The nanobody covered a patch of a thioredoxin family protein from Microbulbifer, made of two neighbouring loops and the start of a helix. The patch offered an exposed tryptophan with aliphatic side chains on one side and polar ones on the other. All effects on binding described here, like the structures themselves, were computed by prediction and not measured at the bench.

Target: MSSSDYWEPYSAERLETARSEGRAVLANMTAAWCITCLMNEKAVLSSTEVSDALERLNVVALKGDWTNQDPRISELLAKYGRTSVPLYLLYPADGGDAKILPQILSQDDLLQELENAVDSPLSTGVTQ

Starting nanobody: EVQLVESGGGLVQAGGSLRLSCVASGIIPSDDLLAWYRQPPGNERDWVATIQNDITLYADSVKGRFTVSRDNAKNTLYLQMNSLEPEDTATYYCWDAEDDIWGQGTLVTVSS

Residues are numbered sequentially along each chain, without an antibody numbering scheme. At the start, the target's Trp33 was surrounded by the binder's Leu33, Tyr37, Trp47, Thr50, Leu57 and Trp95. CDR2 covered the target helix at Ile35 and Leu38, while the framework hydrogen-bonded to the target loop at Thr67 and Asn68. This design was the initial incumbent, the running best on which substitutions were made and against which they were judged.

Trial 1, Q52I+W95V, decreased predicted affinity sharply. Gln52 in CDR2 had rested on the target's Ile35, and Trp95 in CDR3 against its Trp33 and Gln69. The variant had no reliable pose, and either substitution could have been responsible.

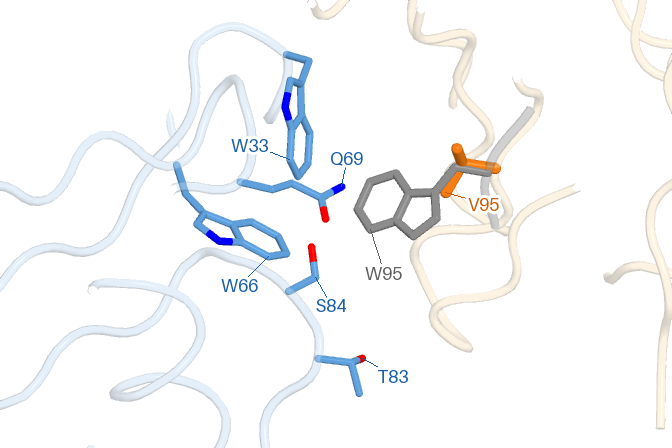
W95V laid onto the earlier pose near target Trp33 and Gln69, with the old side chain gray, the new one orange and target residues blue. Here and below, any dashes link polar atoms that lie close in one sampled model; a bond that most other predictions lack is treated as absent in the text.

With T50W in trial 2, predicted affinity decreased steeply. Thr50 in CDR2 had touched the target's Trp33, and the variant could not be placed with confidence. An indole was probably too large for that spot.

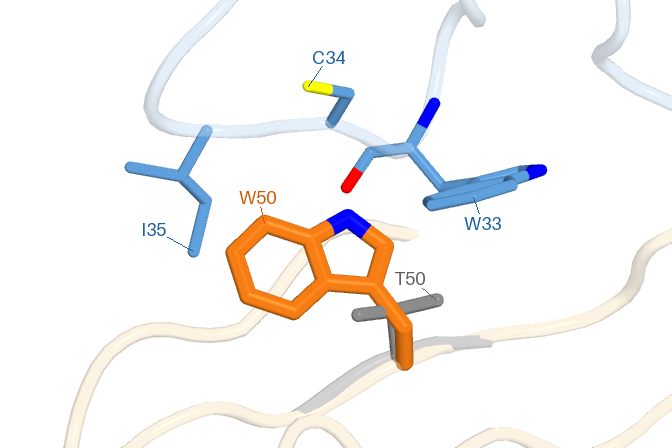
T50W laid onto the earlier pose, with target Trp33, Cys34 and Ile35.

Trial 3 made A97W, and predicted affinity decreased greatly. Ala97 in CDR3 had no persistent contact to lose, so the uncertain pose that followed may have reflected crowding or a disturbed loop.

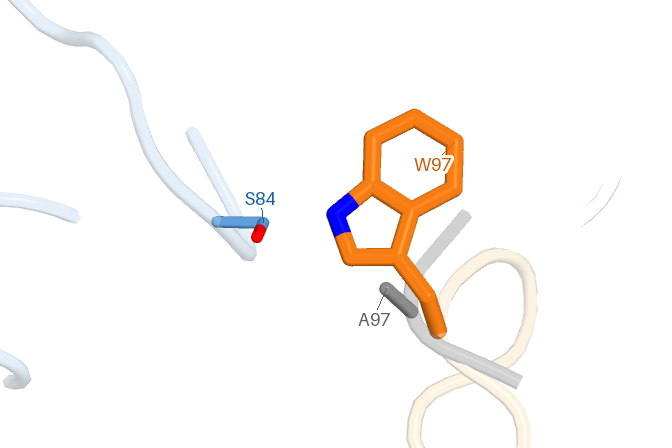
A97W with target Ser84.

T50M+A97Y, in trial 4, brought a large decrease in predicted affinity. It enlarged both a side chain touching the target's Trp33 and one without a steady partner. No dependable pose emerged, and the two effects could not be separated.

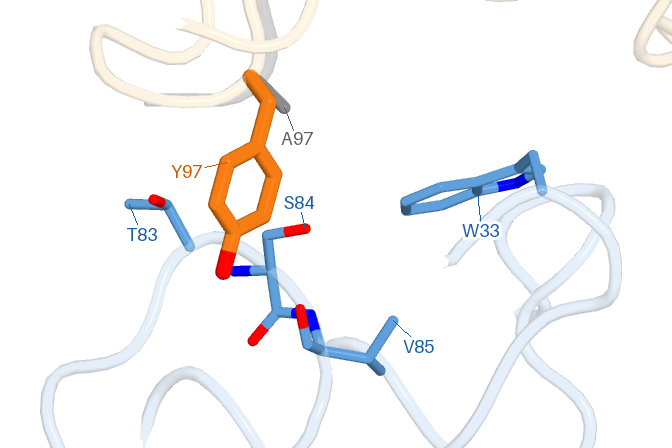
A97Y laid onto the earlier pose, with target Trp33, Thr83, Ser84 and Val85.

In trial 5, L57R decreased predicted affinity heavily. Leu57 in CDR2 had bridged the target's Trp33, Ile35 and Leu38. A long, charged side chain presumably suited this hydrophobic cluster poorly, and the pose became uncertain.

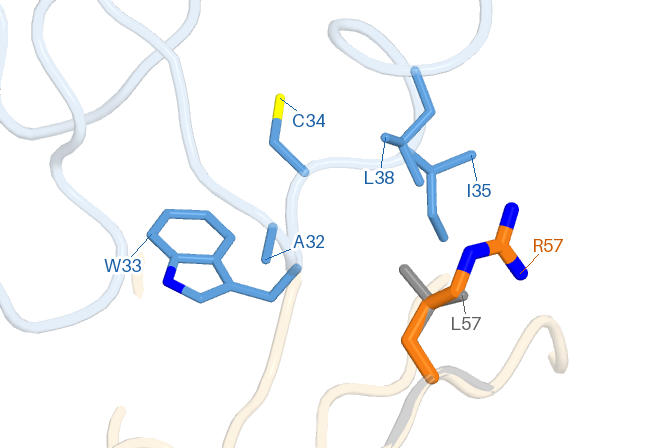
L57R laid onto the earlier pose, with target Trp33, Ile35 and Leu38.

Trial 6 combined Q52F+L57S, and predicted affinity decreased sharply. An aromatic ring replaced the glutamine on the target's Ile35, and a small polar residue replaced the bridging leucine. Without a trustworthy pose, neither could be singled out.

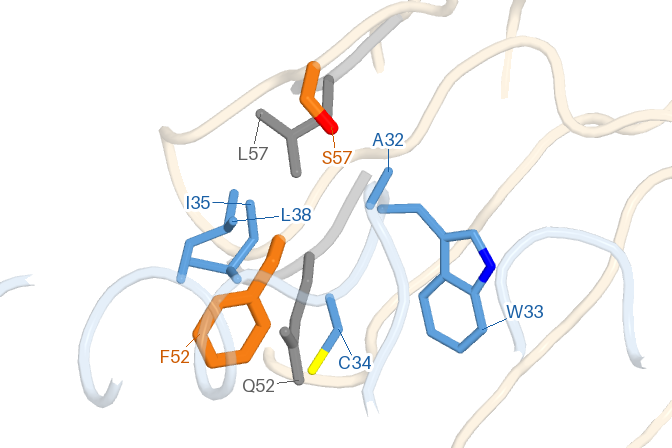
Q52F+L57S with target Trp33, Ile35 and Leu38.

L33I+L57V left predicted affinity essentially unchanged in trial 7. Isoleucine in CDR1 met the target's Trp33 as leucine had, while the shorter Val57 reached only Ile35. These aliphatic replacements were tolerated together, but the incumbent stayed.

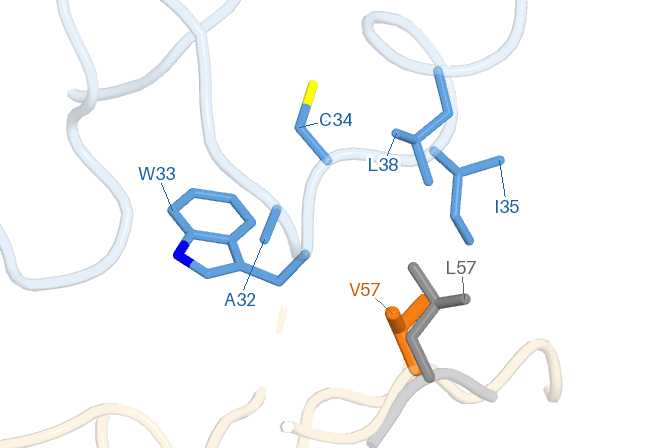
L57V with target Trp33, Ile35 and Leu38.

Trial 8, L57F, gave a large decrease in predicted affinity. The leucine's three contacts gave way to an unresolved pose. Since phenylalanine is also hydrophobic, size and shape appeared to matter here as well.

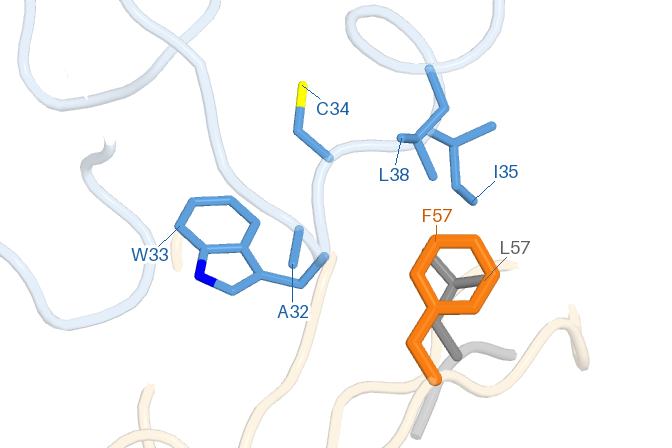
L57F with target Trp33, Ile35 and Leu38.

After W95I in trial 9, predicted affinity decreased steeply, and no convincing pose remained. In this background, a branched aliphatic side chain evidently could not stand in for the indole against the target's Trp33 and Gln69.

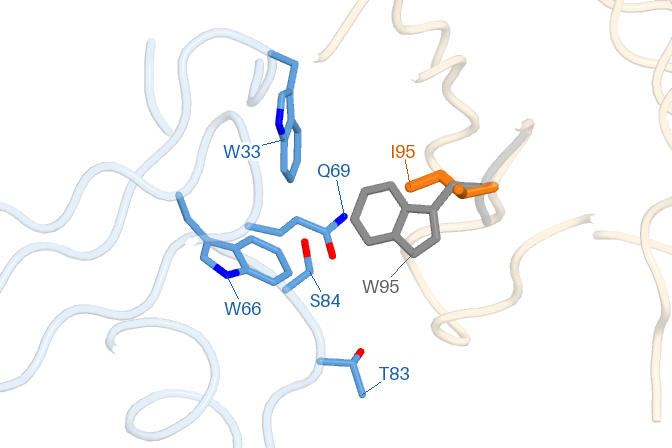
W95I laid onto the earlier pose, with target Trp33, Trp66 and Gln69.

Trial 10 paired W95S+D100L and decreased predicted affinity greatly. It removed the same indole along with a CDR3 aspartate that had no stable target contact. The pose was again unreliable, leaving each substitution's share unknown.

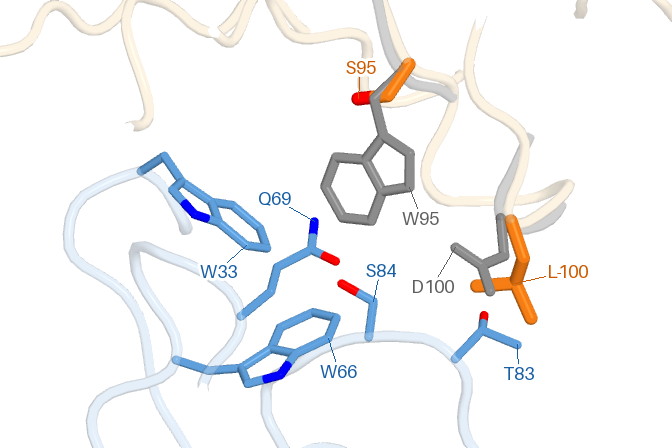
W95S+D100L laid onto the earlier pose, with target Trp33, Trp66 and Gln69.

With T50S in trial 11, predicted affinity increased, and the variant became the incumbent. Serine only grazed the target's Trp33, where threonine had packed against it. Together with the T50W result, this suggested a tight spot, eased by removing a methyl group.

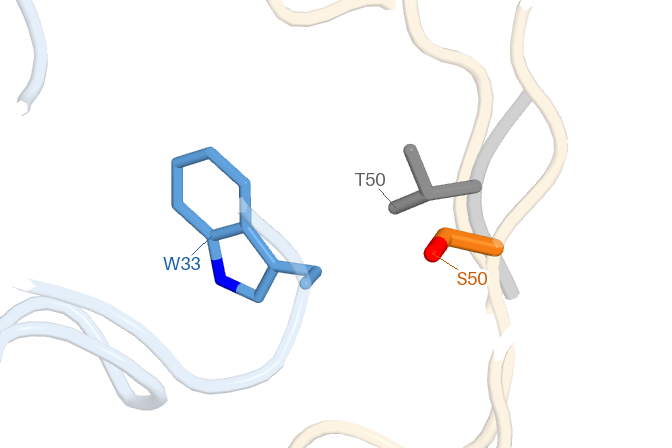
T50S with target Trp33.

Trial 12, L33V+W95G, increased predicted affinity, and both substitutions were carried forward. Val33 stayed on the target's Trp33, whereas Gly95 made no lasting contact, and the binder's Trp102 left the target's Gln69. The framework gained, as Tyr37 packed against the target's Asn68 and Arg45 hydrogen-bonded to Asn68 through its backbone and also to Gln69.

Removing the side chain at 95 may have let the target loop settle differently, in a way that valine, isoleucine and serine had not. Those variants lacked Ser50 and Val33, however, so glycine could not be credited alone.

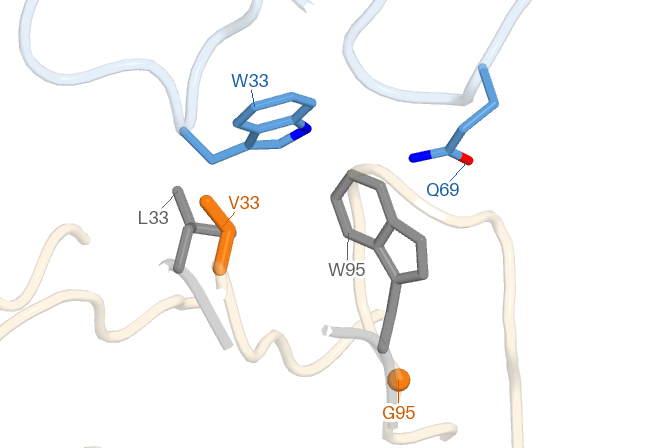
L33V+W95G with target Trp33 and Gln69.

In trial 13, V33F+E98M decreased predicted affinity. Both new side chains touched the target's Trp33, but methionine lost the packing and hydrogen bond that Glu98 in CDR3 had made with the target's Ser84. The binder's Ala97 gained packing on Gln69, while the newly acquired Tyr37 and Arg45 contacts disappeared. The lost polar bonds may have outweighed the extra hydrophobic surface.

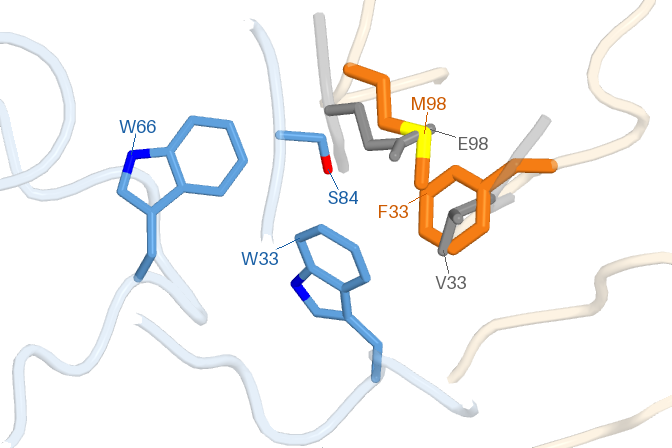
V33F+E98M with target Trp33, Trp66 and Ser84.

S50P+L57N, in trial 14, decreased predicted affinity sharply. Ser50 had only brushed the target's Trp33, while Leu57 had spanned the hydrophobic cluster, and the variant had no credible pose. Proline could have distorted the strand, or asparagine could have been too polar.

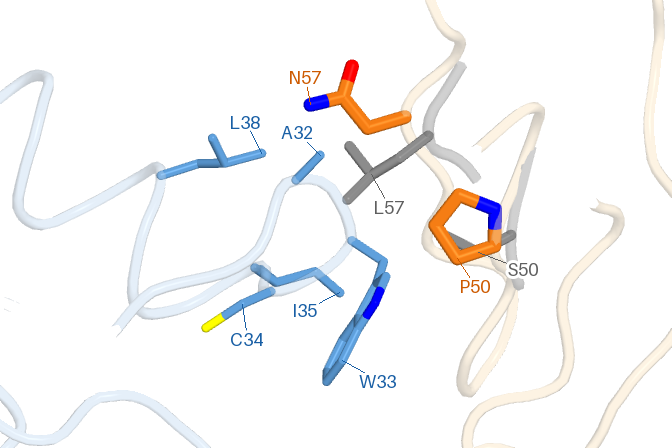
S50P+L57N laid onto the earlier pose, with target Trp33, Ile35 and Leu38.

Trial 15 introduced L57I+E98D, with a large decrease in predicted affinity. Ile57 kept the target's Trp33 and Ile35 but missed Leu38. The shorter Asp98 retained the target's Ser84, including the hydrogen bond, but lost Trp33. These modest losses did not readily explain so large an effect.

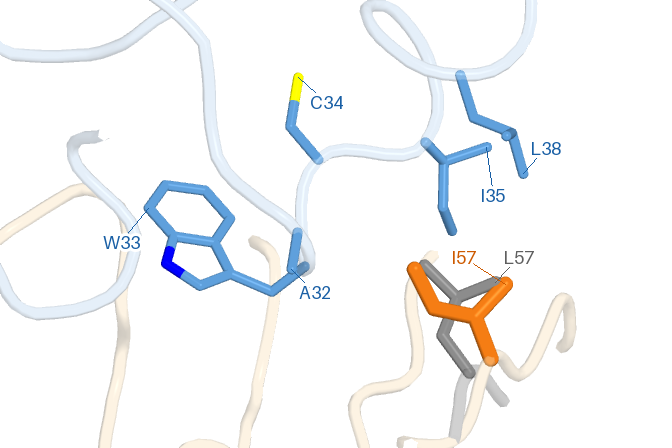
L57I with target Trp33, Ile35 and Leu38.

For L57W in trial 16, predicted affinity decreased heavily. No well-defined pose replaced the leucine's hold on the target's Trp33, Ile35 and Leu38. As with phenylalanine, the ring was probably too bulky.

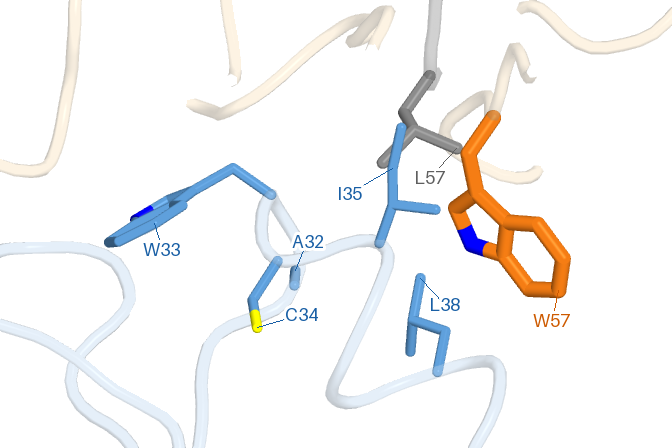
L57W with target Trp33, Ile35 and Leu38.

Trial 17, V33W+D100Q, decreased predicted affinity greatly. The binder's new tryptophan packed on the target's Trp33 and hydrogen-bonded to its backbone. Asp100 had by now been resting on the target's Gln69, but glutamine only skimmed Trp66 and Gln69. The binder's Tyr37 lost its Asn68 packing and Gln69 hydrogen bond, and Arg45 its bond to Asn68. As in trial 13, an aromatic at binder position 33 coincided with framework losses, perhaps by shifting the pose, though neither trial isolated it.

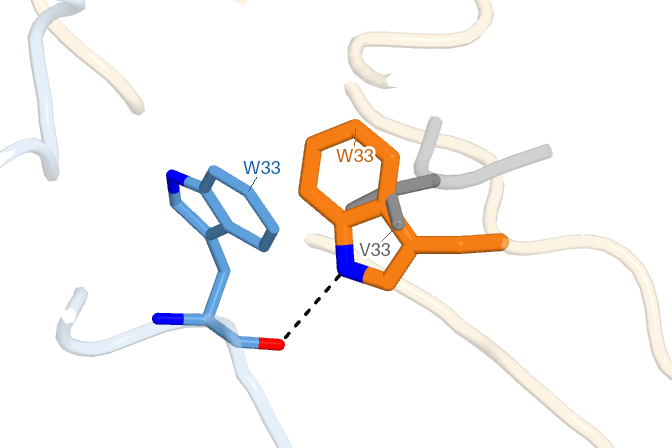
V33W in the binder, with the target's Trp33.

With A97L+D100W in trial 18, predicted affinity increased, making this the incumbent. Leu97 kept the packing on the target's Trp33 that Ala97 had acquired, though not its backbone hydrogen bond to Gln69. Trp100 lay against both Trp66 and Gln69 of the target, where aspartate had reached only Gln69. The binder's Asp46 gained a hydrogen bond to Asn68 and Gln52 regained Ile35, while Tyr37 and Arg45 lost their Asn68 contacts and Glu98 left Trp33. Broader nonpolar coverage by CDR3 plausibly helped, although the two substitutions were not tested apart.

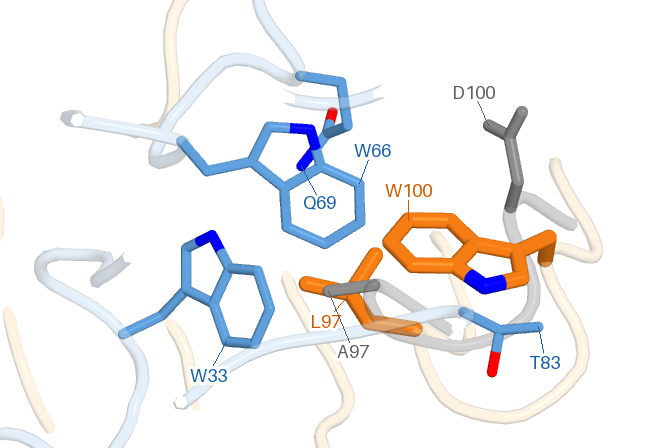
A97L+D100W with the old binder laid onto the new pose, showing target Trp33, Trp66, Gln69 and Thr83.

That design was the best overall, carrying L33V+T50S+W95G+A97L+D100W. Its interface was confidently modelled, and its predicted affinity was far above that of the start.

Final nanobody: EVQLVESGGGLVQAGGSLRLSCVASGIIPSDDVLAWYRQPPGNERDWVASIQNDITLYADSVKGRFTVSRDNAKNTLYLQMNSLEPEDTATYYCGDLEDWIWGQGTLVTVSS

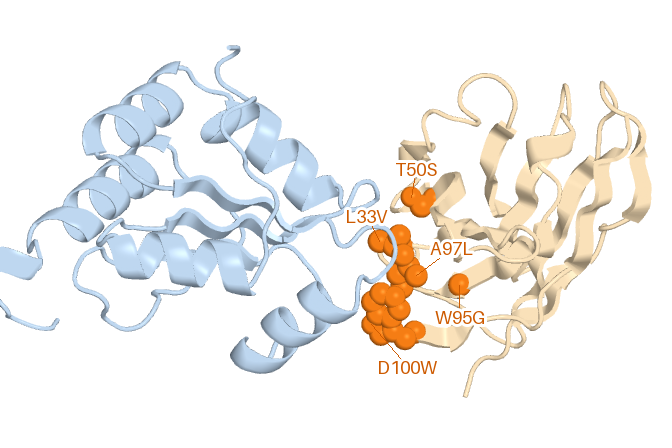
The whole final complex, with the target pale blue, the binder pale orange and the side chains that differ from the start as orange spheres.

The predictions favored a binder that enclosed the target's Trp33 without crowding it, using Val33, Leu57 and Leu97 alongside framework Tyr37 and Trp47, with a small serine at 50. The target helix was best served by a moderate aliphatic side chain at binder position 57, preferably leucine, with Gln52 and Ile55 on Ile35. The target's Thr67, Asn68 and Gln69 called for hydrogen-bonding partners, supplied by the binder's Tyr37, Arg45, Asp46 and Trp47 backbone. In CDR3, the favored combination was Gly95, Leu97, the original Glu98 and a tryptophan at 100 covering the target's Trp66 and Gln69, with the glycine tested only alongside Val33 and Ser50.

The predictions disfavored bulk at binder position 50 and aromatic or charged residues at 57. Polar residues at 57, aromatics at 33 and replacements of Glu98 also fared badly, though only in pairs, while aromatics at 97 and valine, isoleucine or serine at 95 did so in the starting background. Added hydrophobic surface was favored when it kept moderate side chains around the target's Trp33 and left the framework hydrogen-bonded to the polar loop.